# An antibody Fv against an SRPBCC family protein

The target was an SRPBCC family protein from Evosea: MSTRVQKSAILNENIDKVWNVLRNFDFPSKIFPVIESSIIEGDSTPTTVGAIRVLKWKTGETNKQRLLELSDLSHKIIYELIESEQTAEVTAYISTIKLIRITESNQTLLTWESEFSADVKKDLINFESKSVSLNLQDLQKFFSK

The starting antibody Fv was: VH: QVQLQESGPGLVKPSETLSLTCTVSGFDVEYNSLHWVRQAPGKGLEWLGVIFRAEITYYNTPFTSRLTISVDTSKNQFSLKLSSVTAADTAVYYCAREINRVLEHWGQGTLVTVSS VL: EIVLTQSPDFQSVTPKEKVTITCRASQSVSKYLHWYQQKPDQSPKLLIKHTSELESGIPSRFSGSGSGTDFTLTINSLEAEDAATYYCQQNEGFPVTFGQGTKLEIK

Predicted complex (target, then binder):
Amino acid sequence: MSTRVQKSAILNENIDKVWNVLRNFDFPSKIFPVIESSIIEGDSTPTTVGAIRVLKWKTGETNKQRLLELSDLSHKIIYELIESEQTAEVTAYISTIKLIRITESNQTLLTWESEFSADVKKDLINFESKSVSLNLQDLQKFFSK
Amino acid sequence: QVQLQESGPGLVKPSETLSLTCTVSGFDVEYNSLHWVRQAPGKGLEWLGVIFRAEITYYNTPFTSRLTISVDTSKNQFSLKLSSVTAADTAVYYCAREINRVLEHWGQGTLVTVSS
Amino acid sequence: EIVLTQSPDFQSVTPKEKVTITCRASQSVSKYLHWYQQKPDQSPKLLIKHTSELESGIPSRFSGSGSGTDFTLTINSLEAEDAATYYCQQNEGFPVTFGQGTKLEIK
């Protein structure tokens, strides 16, 4: 049984332009219509490893996520969920977004992975899987044309 | 002004499909959490299911094989279909909008009677 | 499934008295316990959200308290218009569940 969600999509934009947006940890409110706001907490910049983003959904929910890794060389960010009422159902939740250049078409392959600790409920994994699929569709819309 | 309004036939024959529509104003159905709740005459409230982001659904256990909740984003509506109805499905049906895990806004409700 | 058990099922009360209704959850619902008022032939009306937050437009004689599994709705100085059925509801987990209801009558 997998405690991991792993999805990918092709974005119709070159990797440098995609990365210039996604390397800023507050990017979710710029891309995802379901996100009301995405604000970096405190004095950190959106590219500071250890920065905390506060996400507010249009459904009224709020959580906090910490940036664990930002690699300009690998076009990769790793972040963790650190505060949410839903995390009371799981002890660890880490996500990785990585970009790969598709050289023949000058497009971008985006991979999105989320890993849960073994105590996670199946409903949360199913919710994350569907949510990531919708987020990938929003990314494709944002980077079209 | 947030508003929700249920509509559909008030009488449904046994074994047929109950179909209801909730028309909303003041918010977009696509980016909200939308619920159906029912209440049999003289009884308590019974949660049926929810739809998130127009696609992610959870149904109450007794209804998983009979219930479909869907969204029509072009009409700003969401709907309920309950197949193979019996007299036990006679109830007032409510649509409701969730804000931060609270059913904050409710429709007026519509009575559906299942009778031959 | 999280079962919510309300007490009492029914209560006849004199105006201006204090009324207490309890809701016990079969497992912790954190703060995600809410209270609704329902009058005959009306849809439920939100009173208290997240255990103790009074909904806008609701009179201050209503209050909520509790945590985890044990929750209380309090009506200080009952008014005649408060005759209704009251439901607790949790949205900590799926399925969403309601208590069985508490009917208040004036007399």
């Amino acid at each position: 049984m997998s405690t991991r969600v792993q999805k990918s999509a092709i974005l119709n934009e070159n990797i440098d332009k995609v990365w210039n947006v996604l390397r800023n940890f507050d990017f979710p409110s710029k891309i995802f219509p379901v996100i009301e706001s995405s604000i970096i907490e405190g004095d950190s910049t959106p590219t500071t490893v250890g920065a905390i983003r506060v996400l507010k959904w249009k459904t009224g929910e709020t959580n906090k996520q910490r940036l664990l890794e930002l690699s300009d060389l690998s076009h990769k960010i790793i972040y963790e969920l650190i505060e949410s009422e839903q995390t009371a159902e799981v002890t660890a939740y880490i996500s990785t977004i990585k970009l790969i250049r598709i050289t023949e078409s000058n497009q971008t392959l985006l991979t999105w992975e989320s890993e849960f600790s073994a105590d996670v409920k199946k409903d949360l994994i199913n919710f994350e899987s569907k949510s990531v699929s919708l987020n990938l569709q929003d990314l494709q819309k944002f980077f079209s044309k | 002004q947030v508003q929700l309004q249920e509509s559909g036939p008030g009488l449904v024959k046994p074994s047929e499909t109950l179909s209801l529509t909730c028309t909303v104003s003041g918010f977009d159905v696509e980016y909200n959490s939308l619920h159906w709740v029912r209440q049999a005459p003289g009884k308590g409230l019974e949660w049926l299911g929810v739809i998130f982001r127009a696609e992610i659904t959870y149904y109450n256990t007794p209804f998983t094989s009979r219930l479909t909740i869907s969204v029509d984003t072009s009409k700003n509506q969401f709907s309920l279909k309950l197949s193979s109805v019996t007299a036990a499905d006679t109830a007032v049906y409510y649509c409701a909008r969730e804000i931060n895990r609270v059913l904050e806004h409710w429709g007026q409700g519509t009575l559906v009677t299942v009778s031959s | 499934e999280i079962v919510l058990t309300q007490s009492p099922d029914f209560q006849s009360v004199t105006p201006k008295e204090k009324v207490t209704i309890t809701c016990r959850a079969s497992q912790s619902v954190s703060k995600y316990l809410h209270w609704y008022q329902q009058k005959p032939d009306q849809s439920p009306k939100l009173l208290i959200k997240h255990t103790s937050e009074l909904e806008s437009g609701i009179p201050s004689r209503f209050s909520g308290s509790g945590s985890g599994t044990d929750f209380t709705l309090t009506i200080n100085s009952l008014e005649a218009e408060d005759a209704a059925t009251y439901y607790c509801q949790q949205n900590e987990g799926f399925p969403v569940t309601f208590g069985q209801g508490t009917k208040l009558e004036i007399k």

The site combined a largely hydrophobic patch (target P33, V34, F127 and L134), bordered by target N135 and D138, with an acidic region around target E61, E85 and E89. Residues are numbered sequentially along each chain, without an antibody numbering scheme. Every structure and binding outcome here was computed rather than measured.

## The heavy-chain loops

The first design carried heavy-chain N100K in CDR-H3. The asparagine had made a backbone-to-backbone hydrogen bond with target T59 and rested against target G60 and E61. With this mutation, the antibody was predicted to bind far worse than the starting design. No reliable binding geometry emerged, so the contacts offered no explanation.

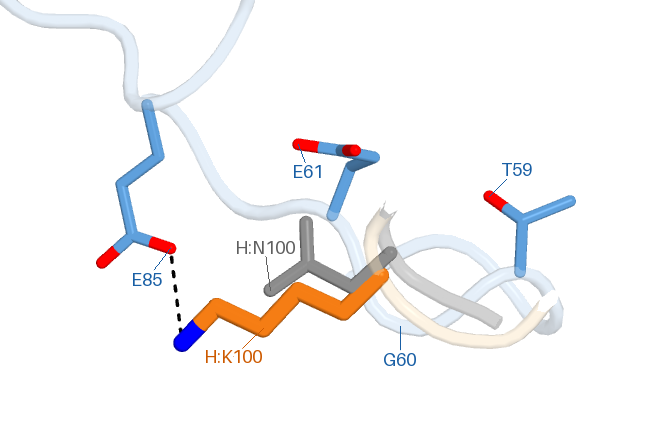
Heavy-chain N100K beside target T59, G60, E61 and E85, with the old side chain gray, the new one orange and the target residues blue. Dashes in these pictures mark polar contacts in a single prediction; the text follows the consensus of the predictions, so the two can differ.

Heavy-chain R53Y replaced a CDR-H2 arginine that lay against target V34 and L134, hydrogen-bonded to target N135 and formed a salt bridge with target D138. The computed verdict was strongly unfavorable. The antibody could not be placed with confidence, plausibly because tyrosine lacks the charge to pair with the aspartate.

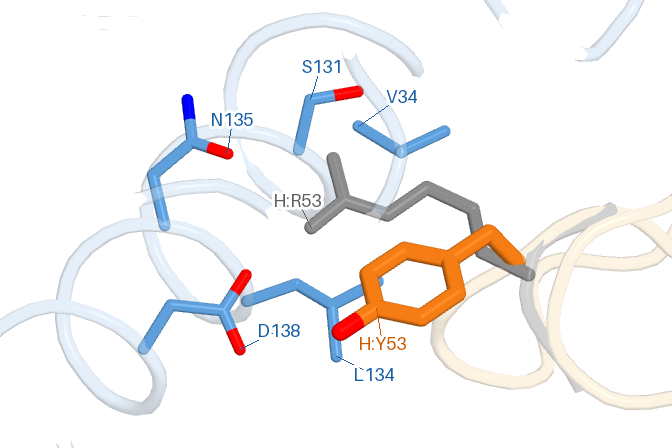
Heavy-chain R53Y, overlaid on the earlier pose, near target V34, L134, N135 and D138.

Heavy-chain Y31W enlarged a CDR-H1 ring that sat on target P33 and V34. Against the running best, still the starting design, predicted binding was far worse. The pose was uncertain, and the bulkier indole may have fitted poorly.

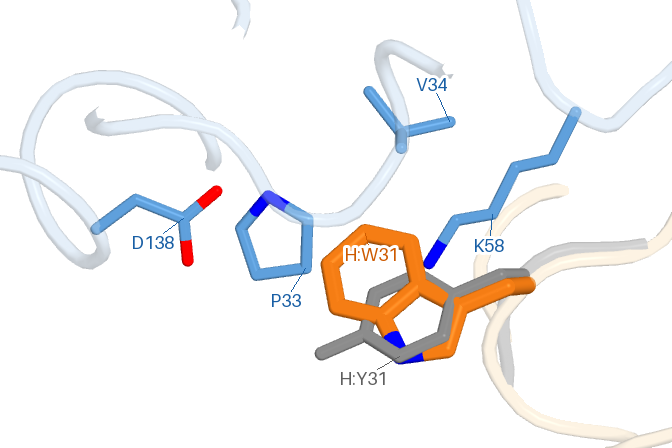
Heavy-chain Y31W, overlaid on the earlier pose, near target P33, V34 and K58.

## Around target E85

Light-chain S30R changed a CDR-L1 serine that had no consistent contact with the target. Once this mutation was made, the antibody was expected to bind better, and the design became the running best. The new arginine hydrogen-bonded to the backbone of target E85, as heavy-chain R101 now did too. A long, positive side chain probably suited this acidic loop, which serine could not readily reach.

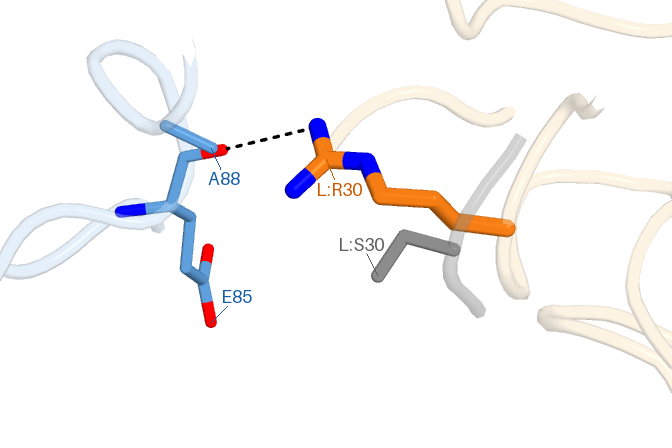
Light-chain S30R beside target E85 and A88.

Heavy-chain N100K was then made on this new background, where the asparagine bonded to the backbone of target T59 and touched target G60. The predicted verdict was unfavorable. Lysine kept those contacts and added a salt bridge to target E85, but heavy-chain E55 lost its packing against target L134. The new ion pair may have come at the expense of fit elsewhere.

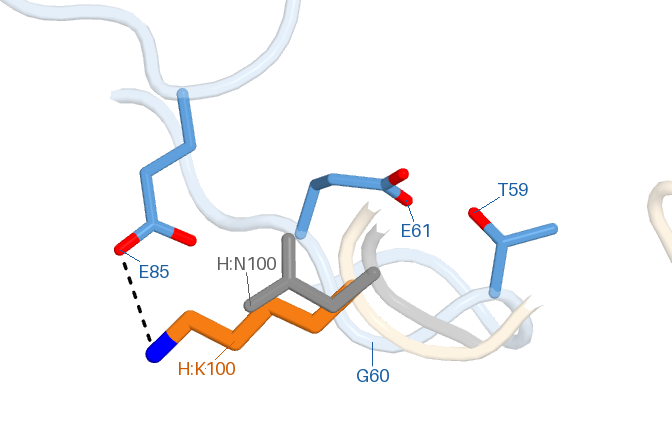
Heavy-chain N100K beside target T59, G60, E61 and E85.

## CDR-H3 and the surrounding loops

The next design combined heavy-chain N32Y + R101Y with light-chain R30L. Heavy-chain N32 had grazed target K58 and T59, both arginines had bonded to the backbone of target E85, and heavy-chain R101 had also leaned on target Q86. Relative to the running best, modelled binding was far worse, with no dependable pose. Removing positive charge opposite an acidic surface was a likely cause, although no single mutation could be blamed.

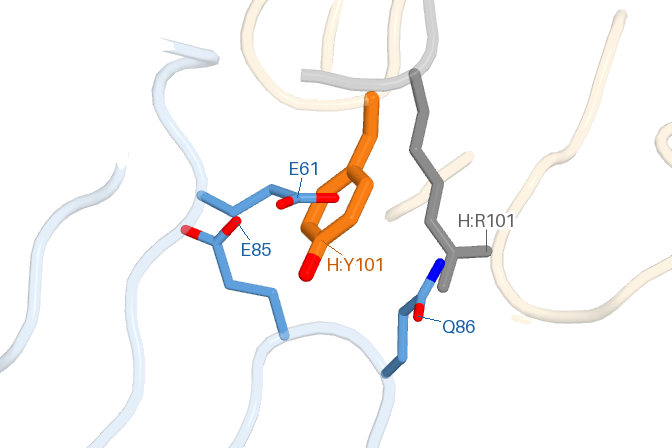
Heavy-chain R101Y beside target E61, E85 and Q86.

Heavy-chain R53N + N100R came with light-chain E53T. These replaced, respectively, the arginine spanning target V34, L134, N135 and D138, the asparagine at target T59 and G60, and a glutamate with no lasting target contact. With these mutations, the antibody was predicted to bind far worse. Its placement was unresolved, and loss of the salt bridge to target D138 may have contributed.

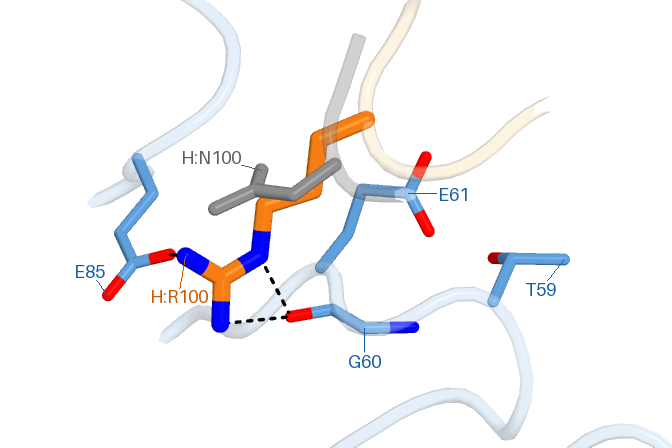
Heavy-chain N100R beside target T59, G60, E61 and E85.

Heavy-chain F52I + R53K + R101S altered the ring nestled among target V34, W57, T59 and F127, the arginine paired with target D138, and the arginine at target E85 and Q86. The computed verdict was strongly unfavorable, and no convincing complex formed. Keeping a positive charge at heavy-chain position 53 was not enough in this combination.

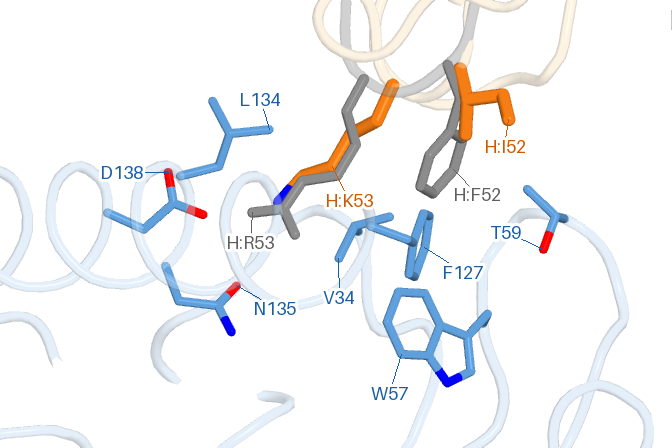
Heavy-chain F52I + R53K, overlaid on the earlier pose, near target V34, W57, F127 and D138.

## CDR-H1 at target P33 and V34

Heavy-chain Y31I replaced the tyrosine that, in the running best, touched target P33, V34 and K58. Compared with that design, predicted binding was far worse. Isoleucine reached only target V34, and heavy-chain F52 lost contact with target V34, W57 and T59. The β-branched side chain may have disturbed the seating of the neighboring loop.

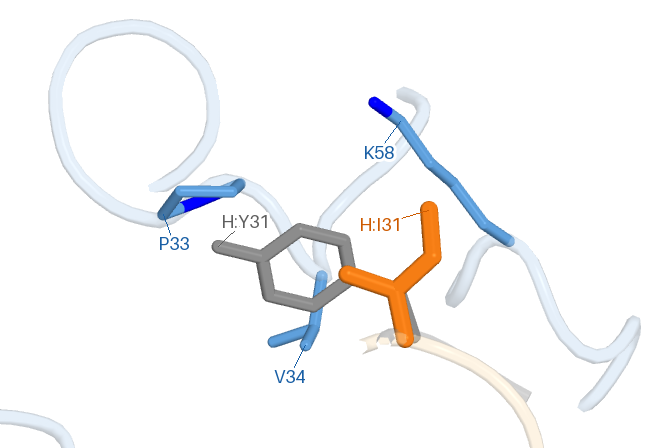
Heavy-chain Y31I beside target P33, V34 and K58.

Heavy-chain Y31S put a small polar residue in place of the same tyrosine. With serine there, the antibody was expected to bind about equally well, and the running best kept its tyrosine. Serine touched only target K58. The ring therefore seemed dispensable, and an awkward shape apparently cost more than lost packing.

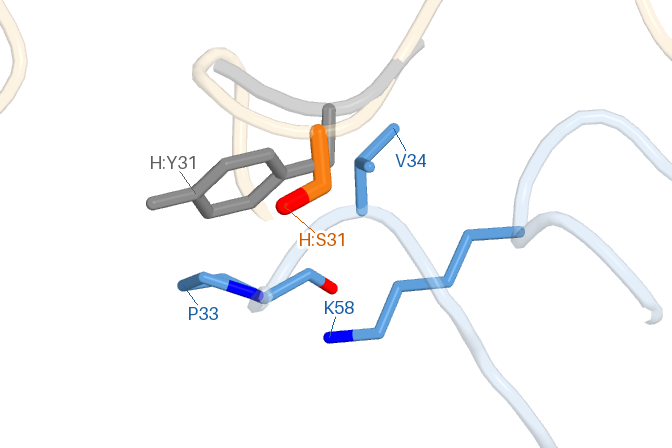
Heavy-chain Y31S beside target P33, V34 and K58.

## Around target T59 and F127

Heavy-chain N32S + Y58F + N100K changed all three heavy-chain loops. Heavy-chain N32 had brushed target K58 and T59, heavy-chain Y58 had lightly touched target D123 and F127, and heavy-chain N100 had held target T59 and G60. The predicted verdict was favorable, and all three mutations were carried forward.

The serine grazed target T59, the phenylalanine packed against target D123, and the lysine kept the asparagine's contacts while forming a salt bridge with target E85. Lysine alone had made the same bridge yet fared worse, so the bridge by itself did not explain the gain. One or both companion mutations may have accommodated the lysine or outweighed its cost.

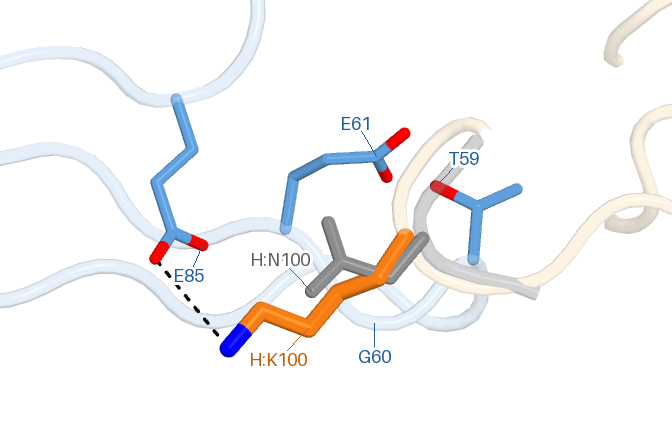
Heavy-chain N100K beside target T59, G60, E61 and E85.

Heavy-chain F52Y added a hydroxyl to the ring lying against target V34, W57, T59 and F127. Against the running best, computed binding was about equivalent, and phenylalanine stayed. Tyrosine hydrogen-bonded to target W57 and preserved the other packing. The new bond perhaps only repaid the cost of taking the hydroxyl out of water.

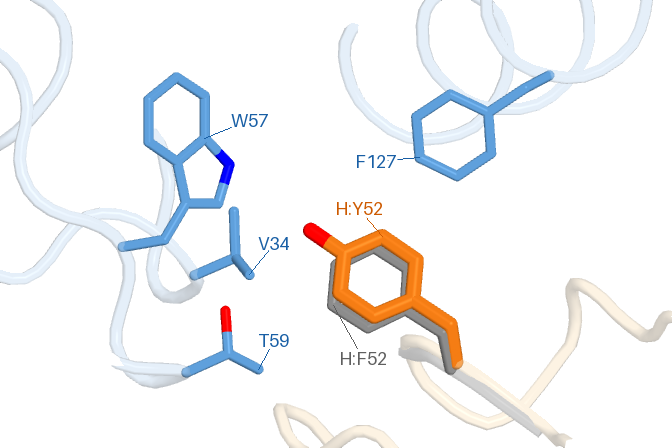
Heavy-chain F52Y beside target V34, W57, T59 and F127.

## The interface arginines

Heavy-chain R53N was next paired with light-chain R30L + Y32H. The heavy-chain arginine still engaged target V34, L134, N135 and D138, whereas light-chain R30 now only skimmed target S84, T87 and A88, and light-chain Y32 brushed target E85. With these mutations, the antibody was predicted to bind far worse and had no well-defined pose. This was consistent with a need for heavy-chain R53, though the light-chain changes may also have mattered.

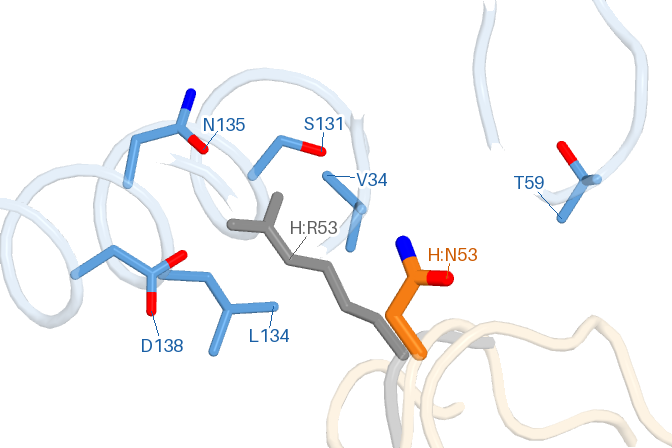
Heavy-chain R53N beside target V34, L134, N135 and D138.

Heavy-chain R101G removed a side chain that lay against target E61 and hydrogen-bonded to the backbone of target E85 and Q86. The modelled verdict was strongly unfavorable. No trustworthy pose remained, probably because glycine could not reach those partners and may also have loosened the loop.

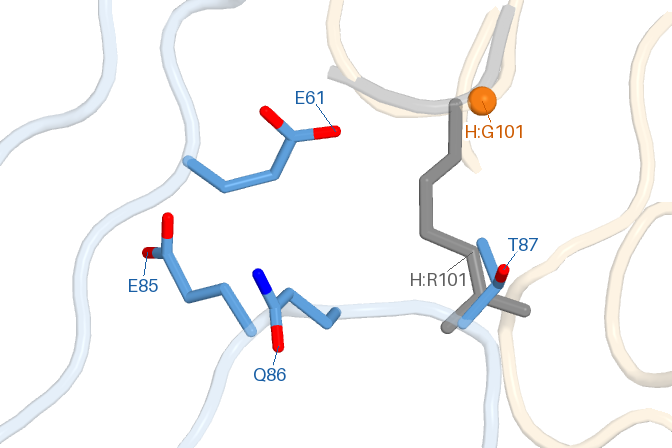
Heavy-chain R101G beside target E61, E85, Q86 and T87.

## CDR-H2 against the target helix

Heavy-chain I56Q replaced an isoleucine seated on target F127, K130 and L134. Relative to the running best, predicted binding was far worse, and the geometry was uncertain. A polar amide was presumably a poor match for this largely nonpolar helix face.

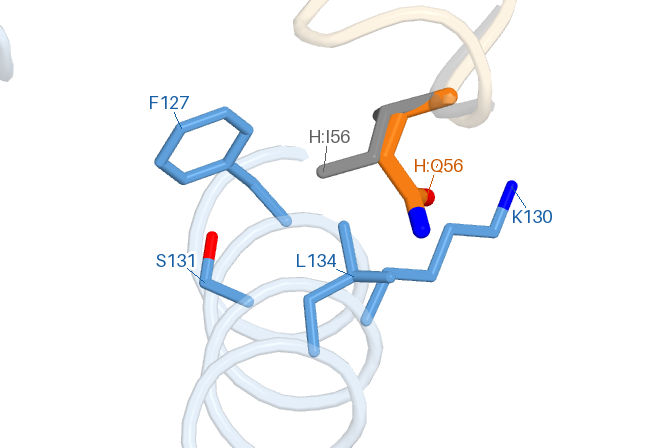
Heavy-chain I56Q, overlaid on the earlier pose, near target F127, K130 and L134.

Heavy-chain I56W changed the same isoleucine, together with light-chain Y32R + E92N, whose original residues had grazed target E85 and A88, respectively. With this combination, the antibody was expected to bind far worse and could not be positioned reliably. Tryptophan may have been too large for the helix contact, but its effect was not isolated.

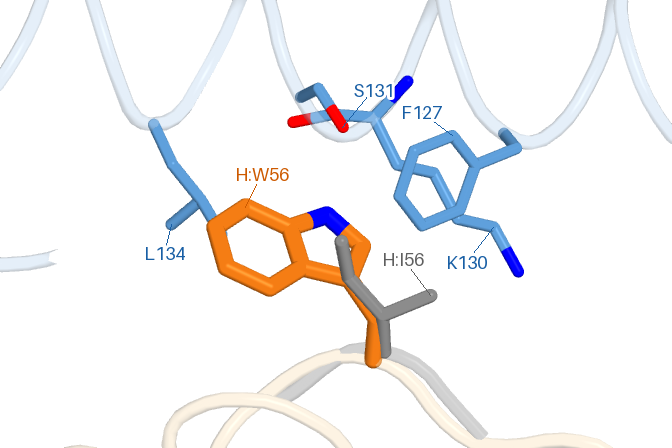
Heavy-chain I56W, overlaid on the earlier pose, near target F127, K130 and L134.

## CDR-H3 opposite target E61

Heavy-chain E98S replaced a glutamate that sat close to the similarly charged target E61. The computed verdict was favorable, and the design became the running best. Serine made only slight contact with target T59, while light-chain R30 gained packing and a salt bridge with target E89. Relief of charge repulsion probably let the antibody settle better against the acidic region.

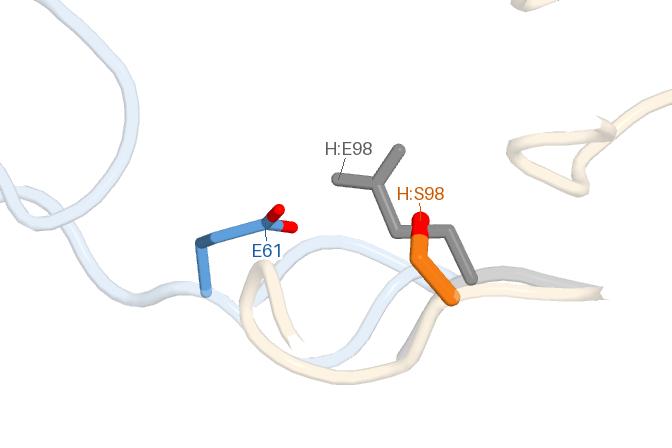
Heavy-chain E98S beside target E61.

## The whole interface

The best design overall carried heavy-chain N32S + Y58F + E98S + N100K and light-chain S30R, and was predicted to bind far better than the start.

Its sequence was: VH: QVQLQESGPGLVKPSETLSLTCTVSGFDVEYSSLHWVRQAPGKGLEWLGVIFRAEITFYNTPFTSRLTISVDTSKNQFSLKLSSVTAADTAVYYCARSIKRVLEHWGQGTLVTVSS VL: EIVLTQSPDFQSVTPKEKVTITCRASQSVRKYLHWYQQKPDQSPKLLIKHTSELESGIPSRFSGSGSGTDFTLTINSLEAEDAATYYCQQNEGFPVTFGQGTKLEIK

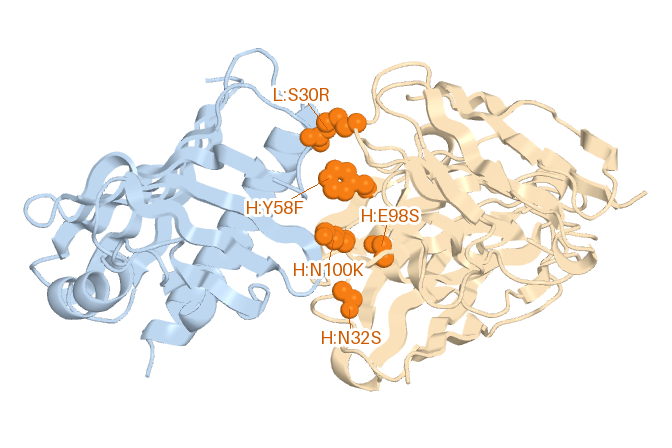
The final complex, with the target pale blue, the antibody pale orange and the side chains that differ from the start shown as orange spheres.

On the hydrophobic patch, the predictions favored a closely fitted CDR-H2. This meant phenylalanine or tyrosine at heavy-chain 52, arginine at heavy-chain 53 to reach target N135 and D138, and a compact hydrophobic residue, isoleucine, at heavy-chain 56. Heavy-chain 31 accepted tyrosine or serine.

Opposite the acidic region, they favored arginine at heavy-chain 101 and light-chain 30, and a small neutral residue at heavy-chain 98. Lysine at heavy-chain 100, which preserved the backbone bond to target T59, was favored only in the company of heavy-chain S32 and F58.

The predictions argued against replacing heavy-chain R53 or R101, putting tryptophan or isoleucine at heavy-chain 31, using a polar or possibly an oversized residue at heavy-chain 56, and leaving a negative charge beside target E61.